The target is a probable acyl carrier protein.

Target sequence: MTDQQLDYQVTVEELSALMKRTAGVHVDPVTLRQQADDGFDTFGLDSLGLLGIVAELEKRYGLGLPEQAERCKTPADFLALVNGALKTGV

Starting nanobody, numbered sequentially like the target: QVQLVESGGGLVQAGDSLRLSCAASGRTDSIAYMGWFRQAPGKERERVASIVLSSGLTDYADSVKGRFTISRDNAKRTLYLQMNTLKPEDTAVYYCAALDRDYDSYWGQGTQVTVSS

Computed backbone of the complex, before any changes:
């Protein structure tokens, strides 16, 4: 068992990349970190885009994410919920 | 940096209720997410319920929806799990867990819940 947990964590950098690749929303990681408490809608990500990000993460990690992940309003809430699920091994 | 202590487990009969408590201490200001998890003998640990502290957004495993309720007491830094209509299948060690804003995880030592038919 390694101390490295990066394979089971979504970073702000990874979320920024997913927003761009999956939904065409362009927010650099520095801005996203600084404004993580702002609504996804202020970055131009709608609920369909967020659903697509959830689906991609479920595919990558082989895990069902919490049902509420697609209903998160802010990047901060999303990262807390998703990383809570990933770091606990469920 | 964060310590979690569960309490409230015990032996009950099917149909009974229990309330679990998780007292958090240390650098609790940095906690972003808390949840209840359980592990029965010979089974993998599973998420039971979770809460995102900033928004209050809750999530539940399908097996407990409508029966269990997660909540917290802001003044006491205590997380609760109200477990109603308990079934033998709910028998497990229940763990409280927290995730800070850097996504480091913290776990309690667990409390046993045993539900007899």
């Amino acid at each position: 068992m390694t101390d490295q947990q990066l394979d089971y964590q979504v970073t702000v950098e990874e979320l920024s990349a997913l927003m761009k690749r999956t939904a065409g929303v362009h927010v650099d990681p520095v801005t996203l970190r600084q404004q993580a408490d702002d609504g996804f809608d202020t970055f131009g990500l709608d609920s369909l885009g967020l659903l697509g990000i959830v689906a991609e993460l479920e595919k990558r990690y082989g895990l069902g994410l919490p049902e509420q992940a697609e209903r998160c309003k802010t990047p901060a809430d999303f990262l807390a919920l998703v990383n809570g699920a990933l770091k606990t091994g469920v | 940096q964060v310590q979690l202590v569960e309490s409230g487990g015990g032996l009950v009969q099917a149909g009974d209720s229990l309330r679990l408590s998780c007292a958090a201490s240390g650098r609790t200001d940095s906690i972003a997410y808390m949840g209840w998890f359980r592990q029965a003998p010979g089974k993998e640990r599973e998420r039971v319920a979770s809460i995102v502290l900033s928004s209050g957004l809750t999530d539940y495993a399908d097996s407990v929806k409508g029966r269990f309720t997660i909540s917290r007491d802001n003044a006491k830094r205590t997380l609760y799990l109200q477990m109603n209509t308990l079934k033998p299948e709910d028998t497990a060690v229940y763990y409280c867990a927290a995730l800070d804003r850097d996504y480091d995880s913290y776990w309690g030592q667990g409390t046993q819940v045993t539900v007899s038919s």

Every structure and every change in binding here is a computer prediction, with nothing measured in the lab.

## Design 1

V52I/L99V/D102E is worth a look, because it leaves predicted binding about where it was. In the binder's CDR2, Ile52 keeps valine's contacts with target Asp77 and Leu81 and adds Gln68. In CDR3, the shorter Val99 trades target Asn83 and Lys87 for Gly84, while Glu102 finds no steady partner. Gains and losses may cancel, and the starting nanobody remains the current lead.

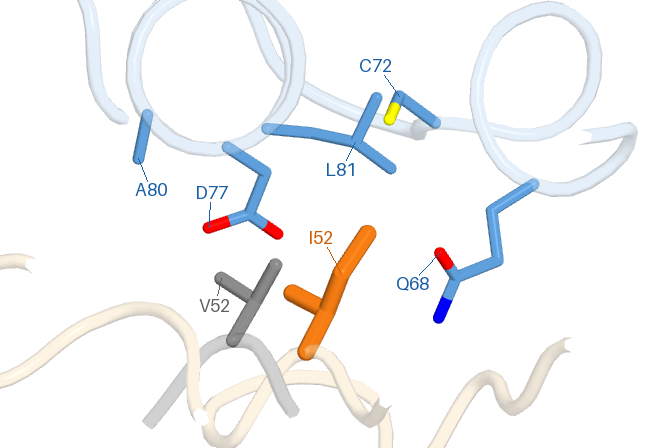
V52I near target Gln68, Asp77 and Leu81, with the old side chain gray, the new one orange and target residues blue. These views use one predicted model apiece and draw its polar contacts as dashes; the text counts only contacts that most of the models share.

## Design 2

S105A: a better binder, by prediction. Ser105 in CDR3 has no steady contact, and alanine only grazes target Lys87. Elsewhere, binder Phe37, Val52 and Leu99 pick up target Val90, Ala80 and Gly84, respectively, so the benefit may be indirect. This becomes the current lead.

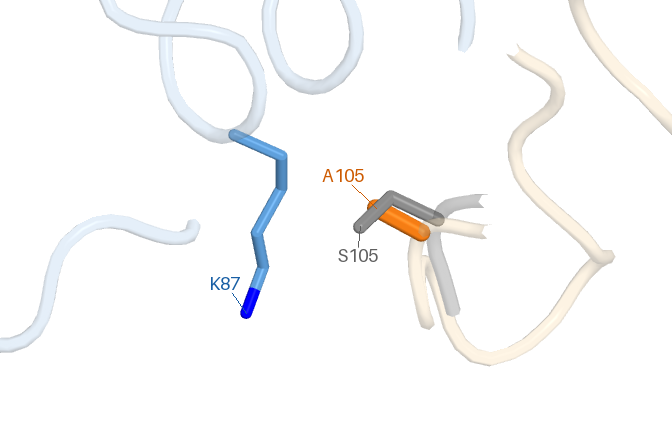
S105A beside target Lys87.

## Design 3

Relative to the current lead, S55R/Y103Q is predicted to bind worse. In CDR2, Arg55 turns serine's hydrogen bond with target Asp77 into a salt bridge. In CDR3, Gln103 adds hydrogen bonds to target Asn83 and Lys87 but loses tyrosine's contact with Leu79. Packing on target Ala80 and Val90 also slips, perhaps outweighing the polar gains. We drop both edits.

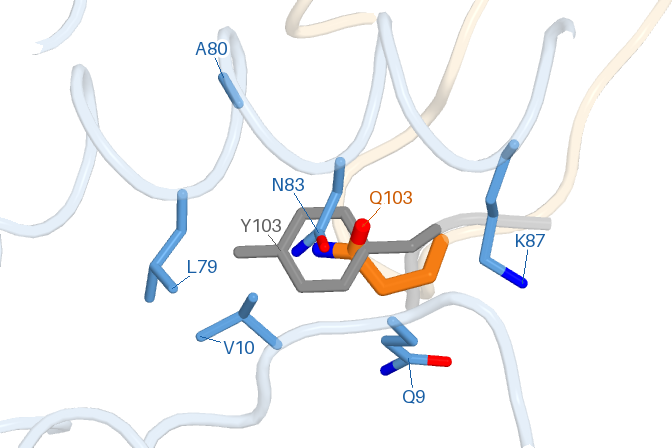
Y103Q among target Gln9, Leu79, Asn83 and Lys87.

## Design 4

The computed effect of D102S on binding is neutral. Aspartate and serine both just brush target Gln9, so this CDR3 charge seems to matter little. We keep the current lead.

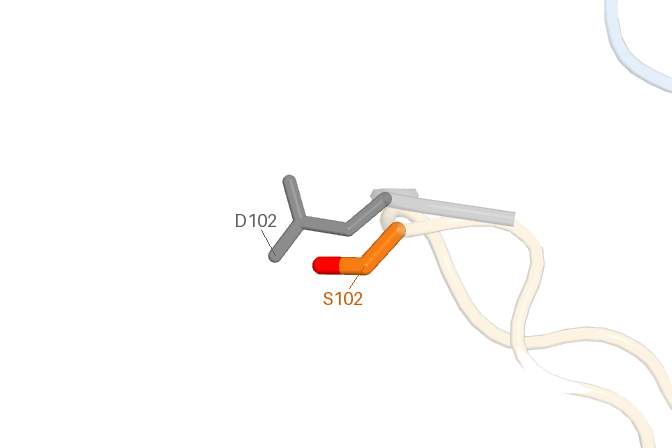
D102S, with no target residue close enough to draw.

## Design 5

When L99E is introduced, the modelled complex is far weaker. Binder Leu99 rests against target Asn83, Gly84 and Lys87, whereas the glutamate variant has no reliable placement. Despite the nearby lysine, burying a charge against this helix is probably costly. Leucine stays.

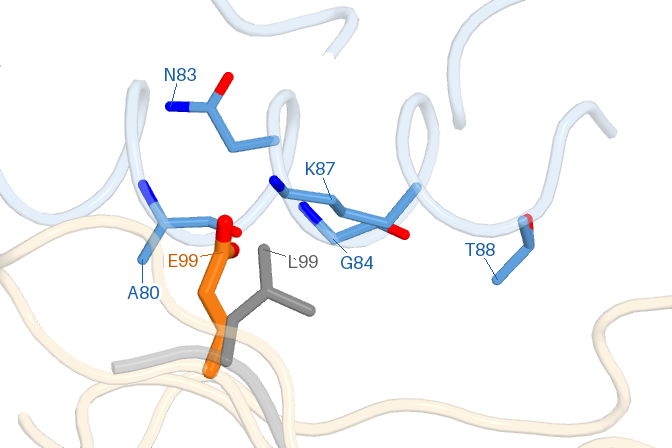
L99E near target Asn83, Gly84 and Lys87.

## Design 6

A32V deserves a look, because it improves predicted binding. Ala32 in CDR1 hardly reaches target Ala80, while valine packs against it. The larger nonpolar side chain plausibly closes a gap, and we have a new current lead.

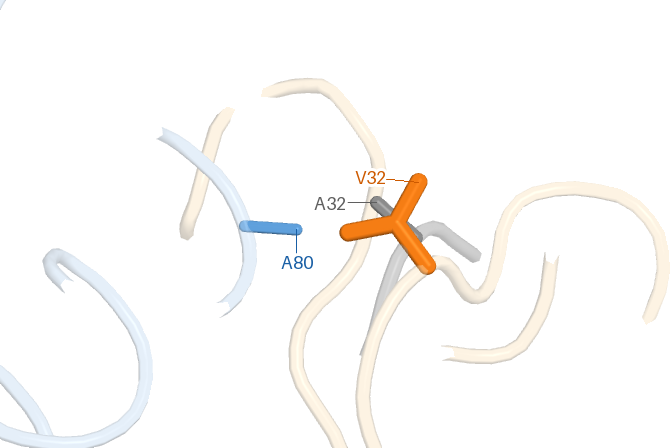
A32V beside target Ala80.

## Design 7

Y33F: no real change in predicted binding. Either ring at this CDR1 position lies on target Leu81 and Gly84, suggesting the hydroxyl is dispensable. Binder Asp59 loses its hydrogen bonds to the backbone of target Glu67 and Gln68, at no evident net cost. The current lead stands.

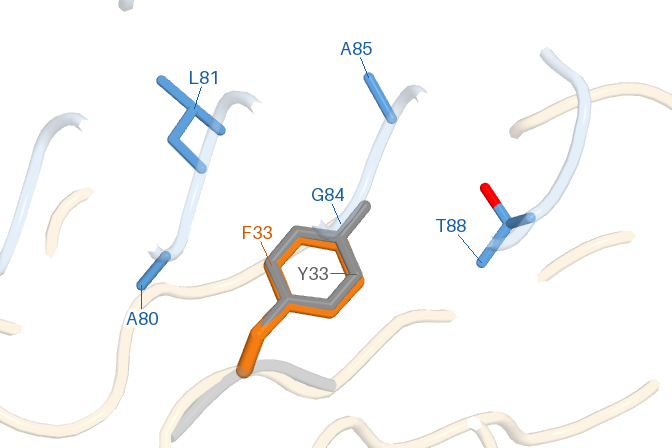
Y33F against target Leu81 and Gly84.

## Design 8

Compared with the current lead, Y103H is expected to bind worse. Histidine keeps tyrosine's packing on target Leu79 and Asn83 and adds hydrogen bonds to Asn83 and Lys87, but loses Gln9. The larger ring's reach seems worth more than those bonds, so we retain tyrosine.

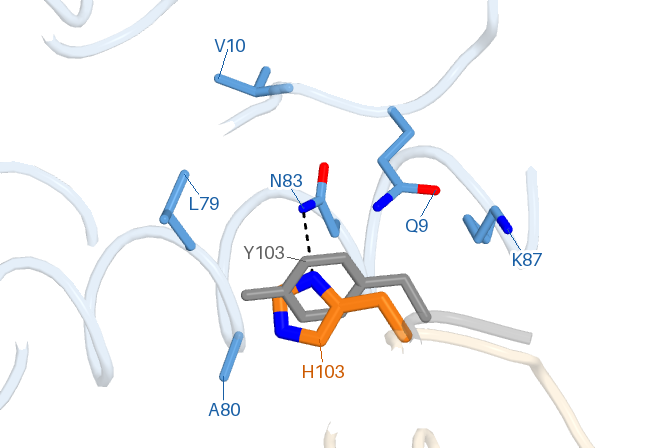
Y103H among target Gln9, Leu79, Asn83 and Lys87.

## Design 9

The predicted effect of Y33D/L57V is strongly negative. Binder Tyr33 covers target Leu81 and Gly84, and Leu57 in CDR2 meets Gln68. With both replaced, no convincing complex emerges. A carboxylate on that nonpolar patch is my suspect, though neither edit is tested alone. Both are discarded.

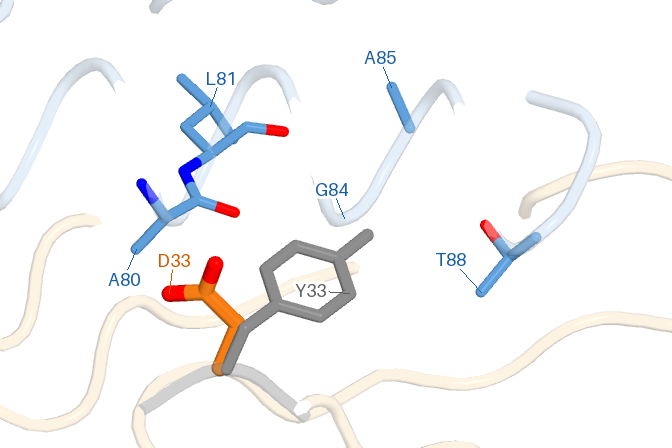
Y33D laid onto the earlier design's pose, near target Leu81 and Gly84.

## Design 10

With T58D, the modelled complex is essentially no different. Thr58 in CDR2 skims target Gln68, and aspartate forms a hydrogen bond to it. That bond uses the binder's backbone, which may be why the side chain matters little. The current lead is unchanged.

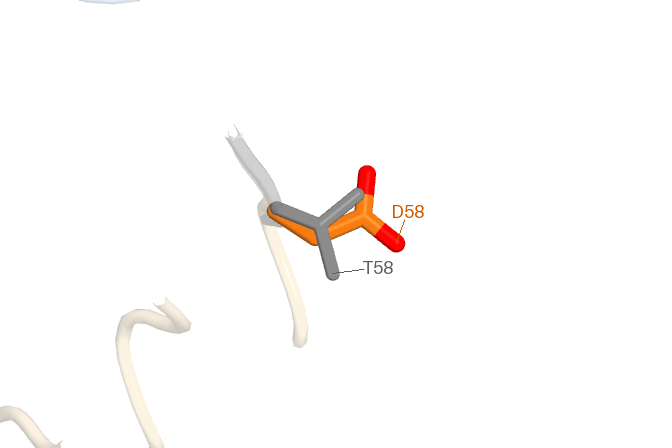
T58D, with no target residue near enough to show.

## Design 11

V32Y/G56D/L99V merits a look, because it strengthens predicted binding. Binder Tyr32 packs on target Ala80, as valine does, and position 56 in CDR2 has no steady contact before or after. Val99 keeps target Lys87 but gives up Asn83 and Gly84. Meanwhile binder Leu57 shifts from target Gln68 to Leu81, and Ser54 loses its hydrogen bond to target Asp77. These contacts don't clearly explain the gain or single out an edit. All three enter the current lead.

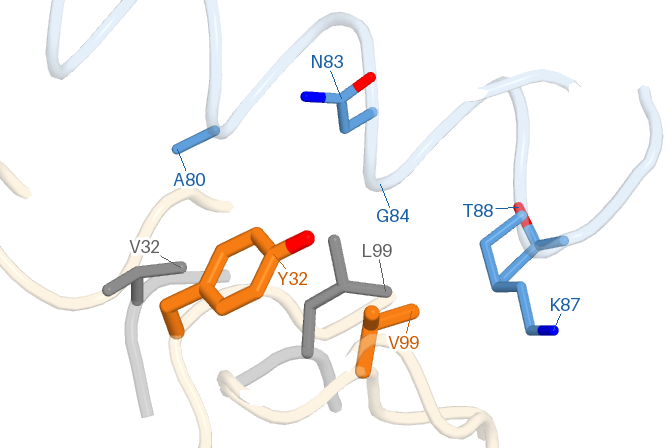
L99V and V32Y near target Ala80, Asn83, Gly84 and Lys87.

## Design 12

Y32Q/D59H/Y103A: a worse binder, as modelled. Binder Gln32 still meets target Ala80. In CDR2, His59 replaces aspartate's hydrogen bonds to the backbone of target Glu67 and Gln68 with a bond to Glu67. Ala103 gives up tyrosine's hydrogen bonds and its packing on target Tyr8 and Asn83. Losing that ring could again hurt, but the edits aren't separable, and none is kept.

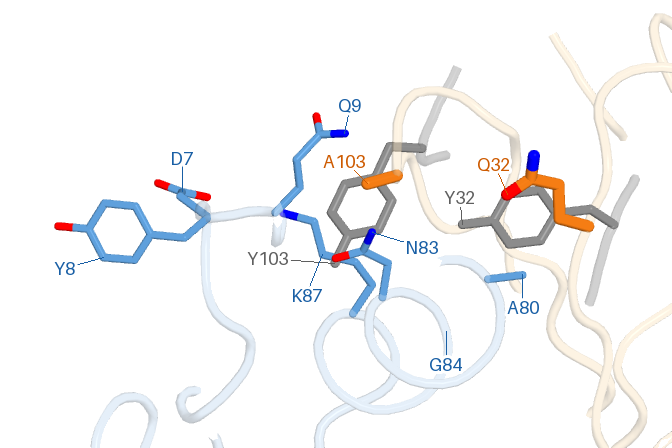
Y103A and Y32Q near target Tyr8, Gln9, Ala80, Asn83 and Lys87.

## Design 13

Relative to the current lead, Y32S/V99I is predicted to bind far worse. Binder Ser32 scarcely reaches target Ala80, where tyrosine packs well. Ile99 exchanges valine's packing on target Lys87 for glancing contacts with Gly84, Lys87 and Thr88. The grip on this helix appears to loosen at both sites, so we leave both edits behind.

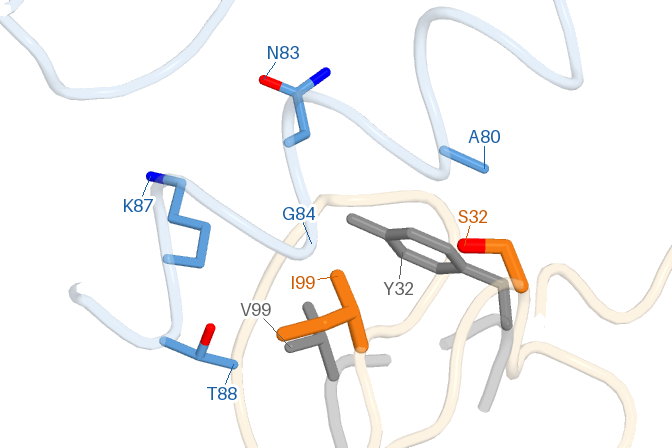
V99I and Y32S near target Ala80, Gly84, Lys87 and Thr88.

## Design 14

The effect of V52K on computed binding is sharply negative. Binder Val52 sits on target Ala80 and Leu81, and the lysine variant finds no dependable pose. A long, charged side chain probably suits this nonpolar spot poorly, even with target Asp77 close by. Valine stays.

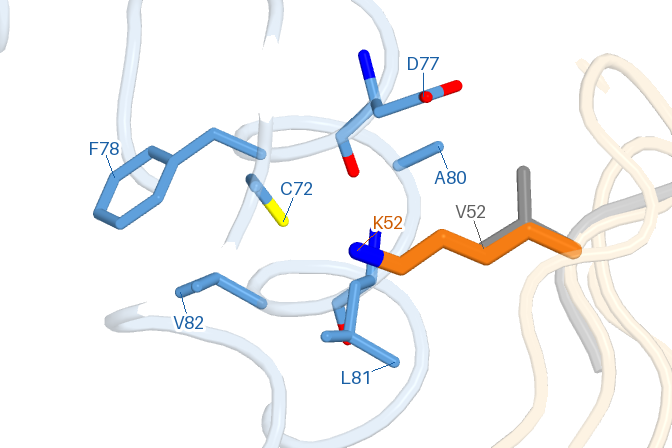
V52K laid onto the earlier design's pose, near target Asp77, Ala80 and Leu81.

## Design 15

When Y33F/D104G is introduced, the predicted complex is tighter. Binder Phe33 keeps tyrosine's contacts with target Leu81 and Gly84, while Gly104 in CDR3 drops aspartate's faint touch on Lys87. Binder Tyr32 gains target Asn83 and Val99 gains Gly84, though Leu57 and Tyr103 shed contacts. Y33F alone was neutral earlier, hinting that glycine lets the loop resettle, but the background has since changed. The pair joins the current lead.

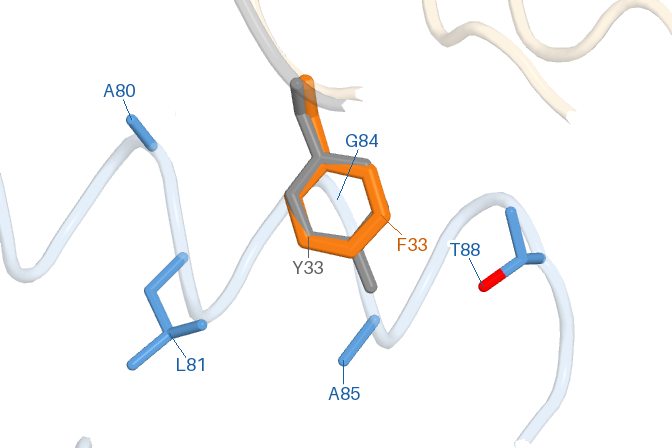
Y33F beside target Ala80, Leu81 and Gly84.

## Design 16

V52R/S54Y/D59E is worth a look, because it severely impairs predicted binding. In the current lead, Val52 packs on target Ala80 and Leu81, Ser54 brushes Asp77, and Asp59 bonds to the backbone of Glu67 and Gln68. Enlarging all three leaves no trustworthy pose. Arginine may repeat lysine's problem at 52, although the other edits could contribute. We keep none of them.

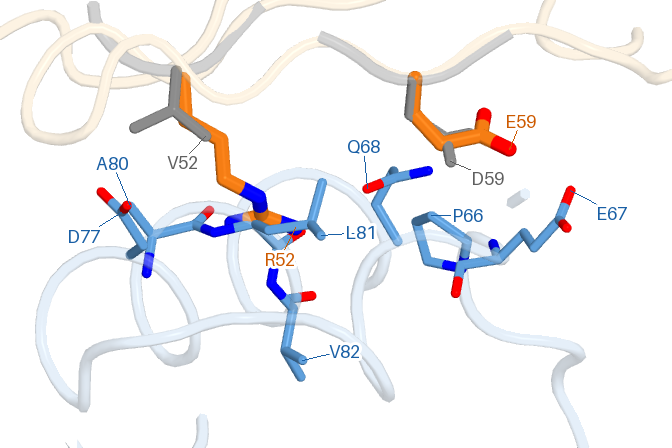
V52R and D59E laid onto the earlier design's pose, near target Glu67, Gln68, Ala80 and Leu81.

## What this target wants

The best overall is design 15, carrying A32Y/Y33F/G56D/L99V/D104G/S105A. It is predicted to bind far better than the start, with a confidently modelled interface.

Final sequence: QVQLVESGGGLVQAGDSLRLSCAASGRTDSIYFMGWFRQAPGKERERVASIVLSSDLTDYADSVKGRFTISRDNAKRTLYLQMNTLKPEDTAVYYCAAVDRDYGAYWGQGTQVTVSS

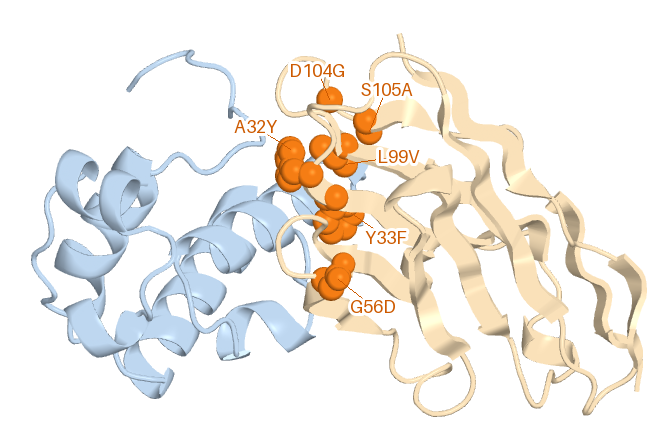
The whole final complex, with the target pale blue, the binder pale orange and side chains that differ from the start as orange spheres.

The predictions favor uncharged packing along the target's helix from Ala80 to Thr88. On the binder, that means valine or tyrosine at 32 over target Ala80, an aromatic ring at 33 over Leu81 and Gly84, a compact hydrophobe at 52 against Ala80 and Leu81, and valine or leucine at 99 by Gly84 and Lys87. Tyrosine is preferred at 103, and the best design has small residues at 104 and 105. The unedited framework residues Phe37, Arg47 and Trp107 together cover target Pro66, Thr88 and Val90.

Polar contacts flank that patch: binder Ser55 with target Asp77, binder Asp59 with the backbone of target Glu67 and Gln68, and binder Lys65 in a salt bridge with target Glu67.

The predictions argue against charge at binder positions 52 and 99 and, less conclusively since other edits came along, against aspartate at 33 or serine at 32. They also discourage trading packing at 103 for extra hydrogen bonds.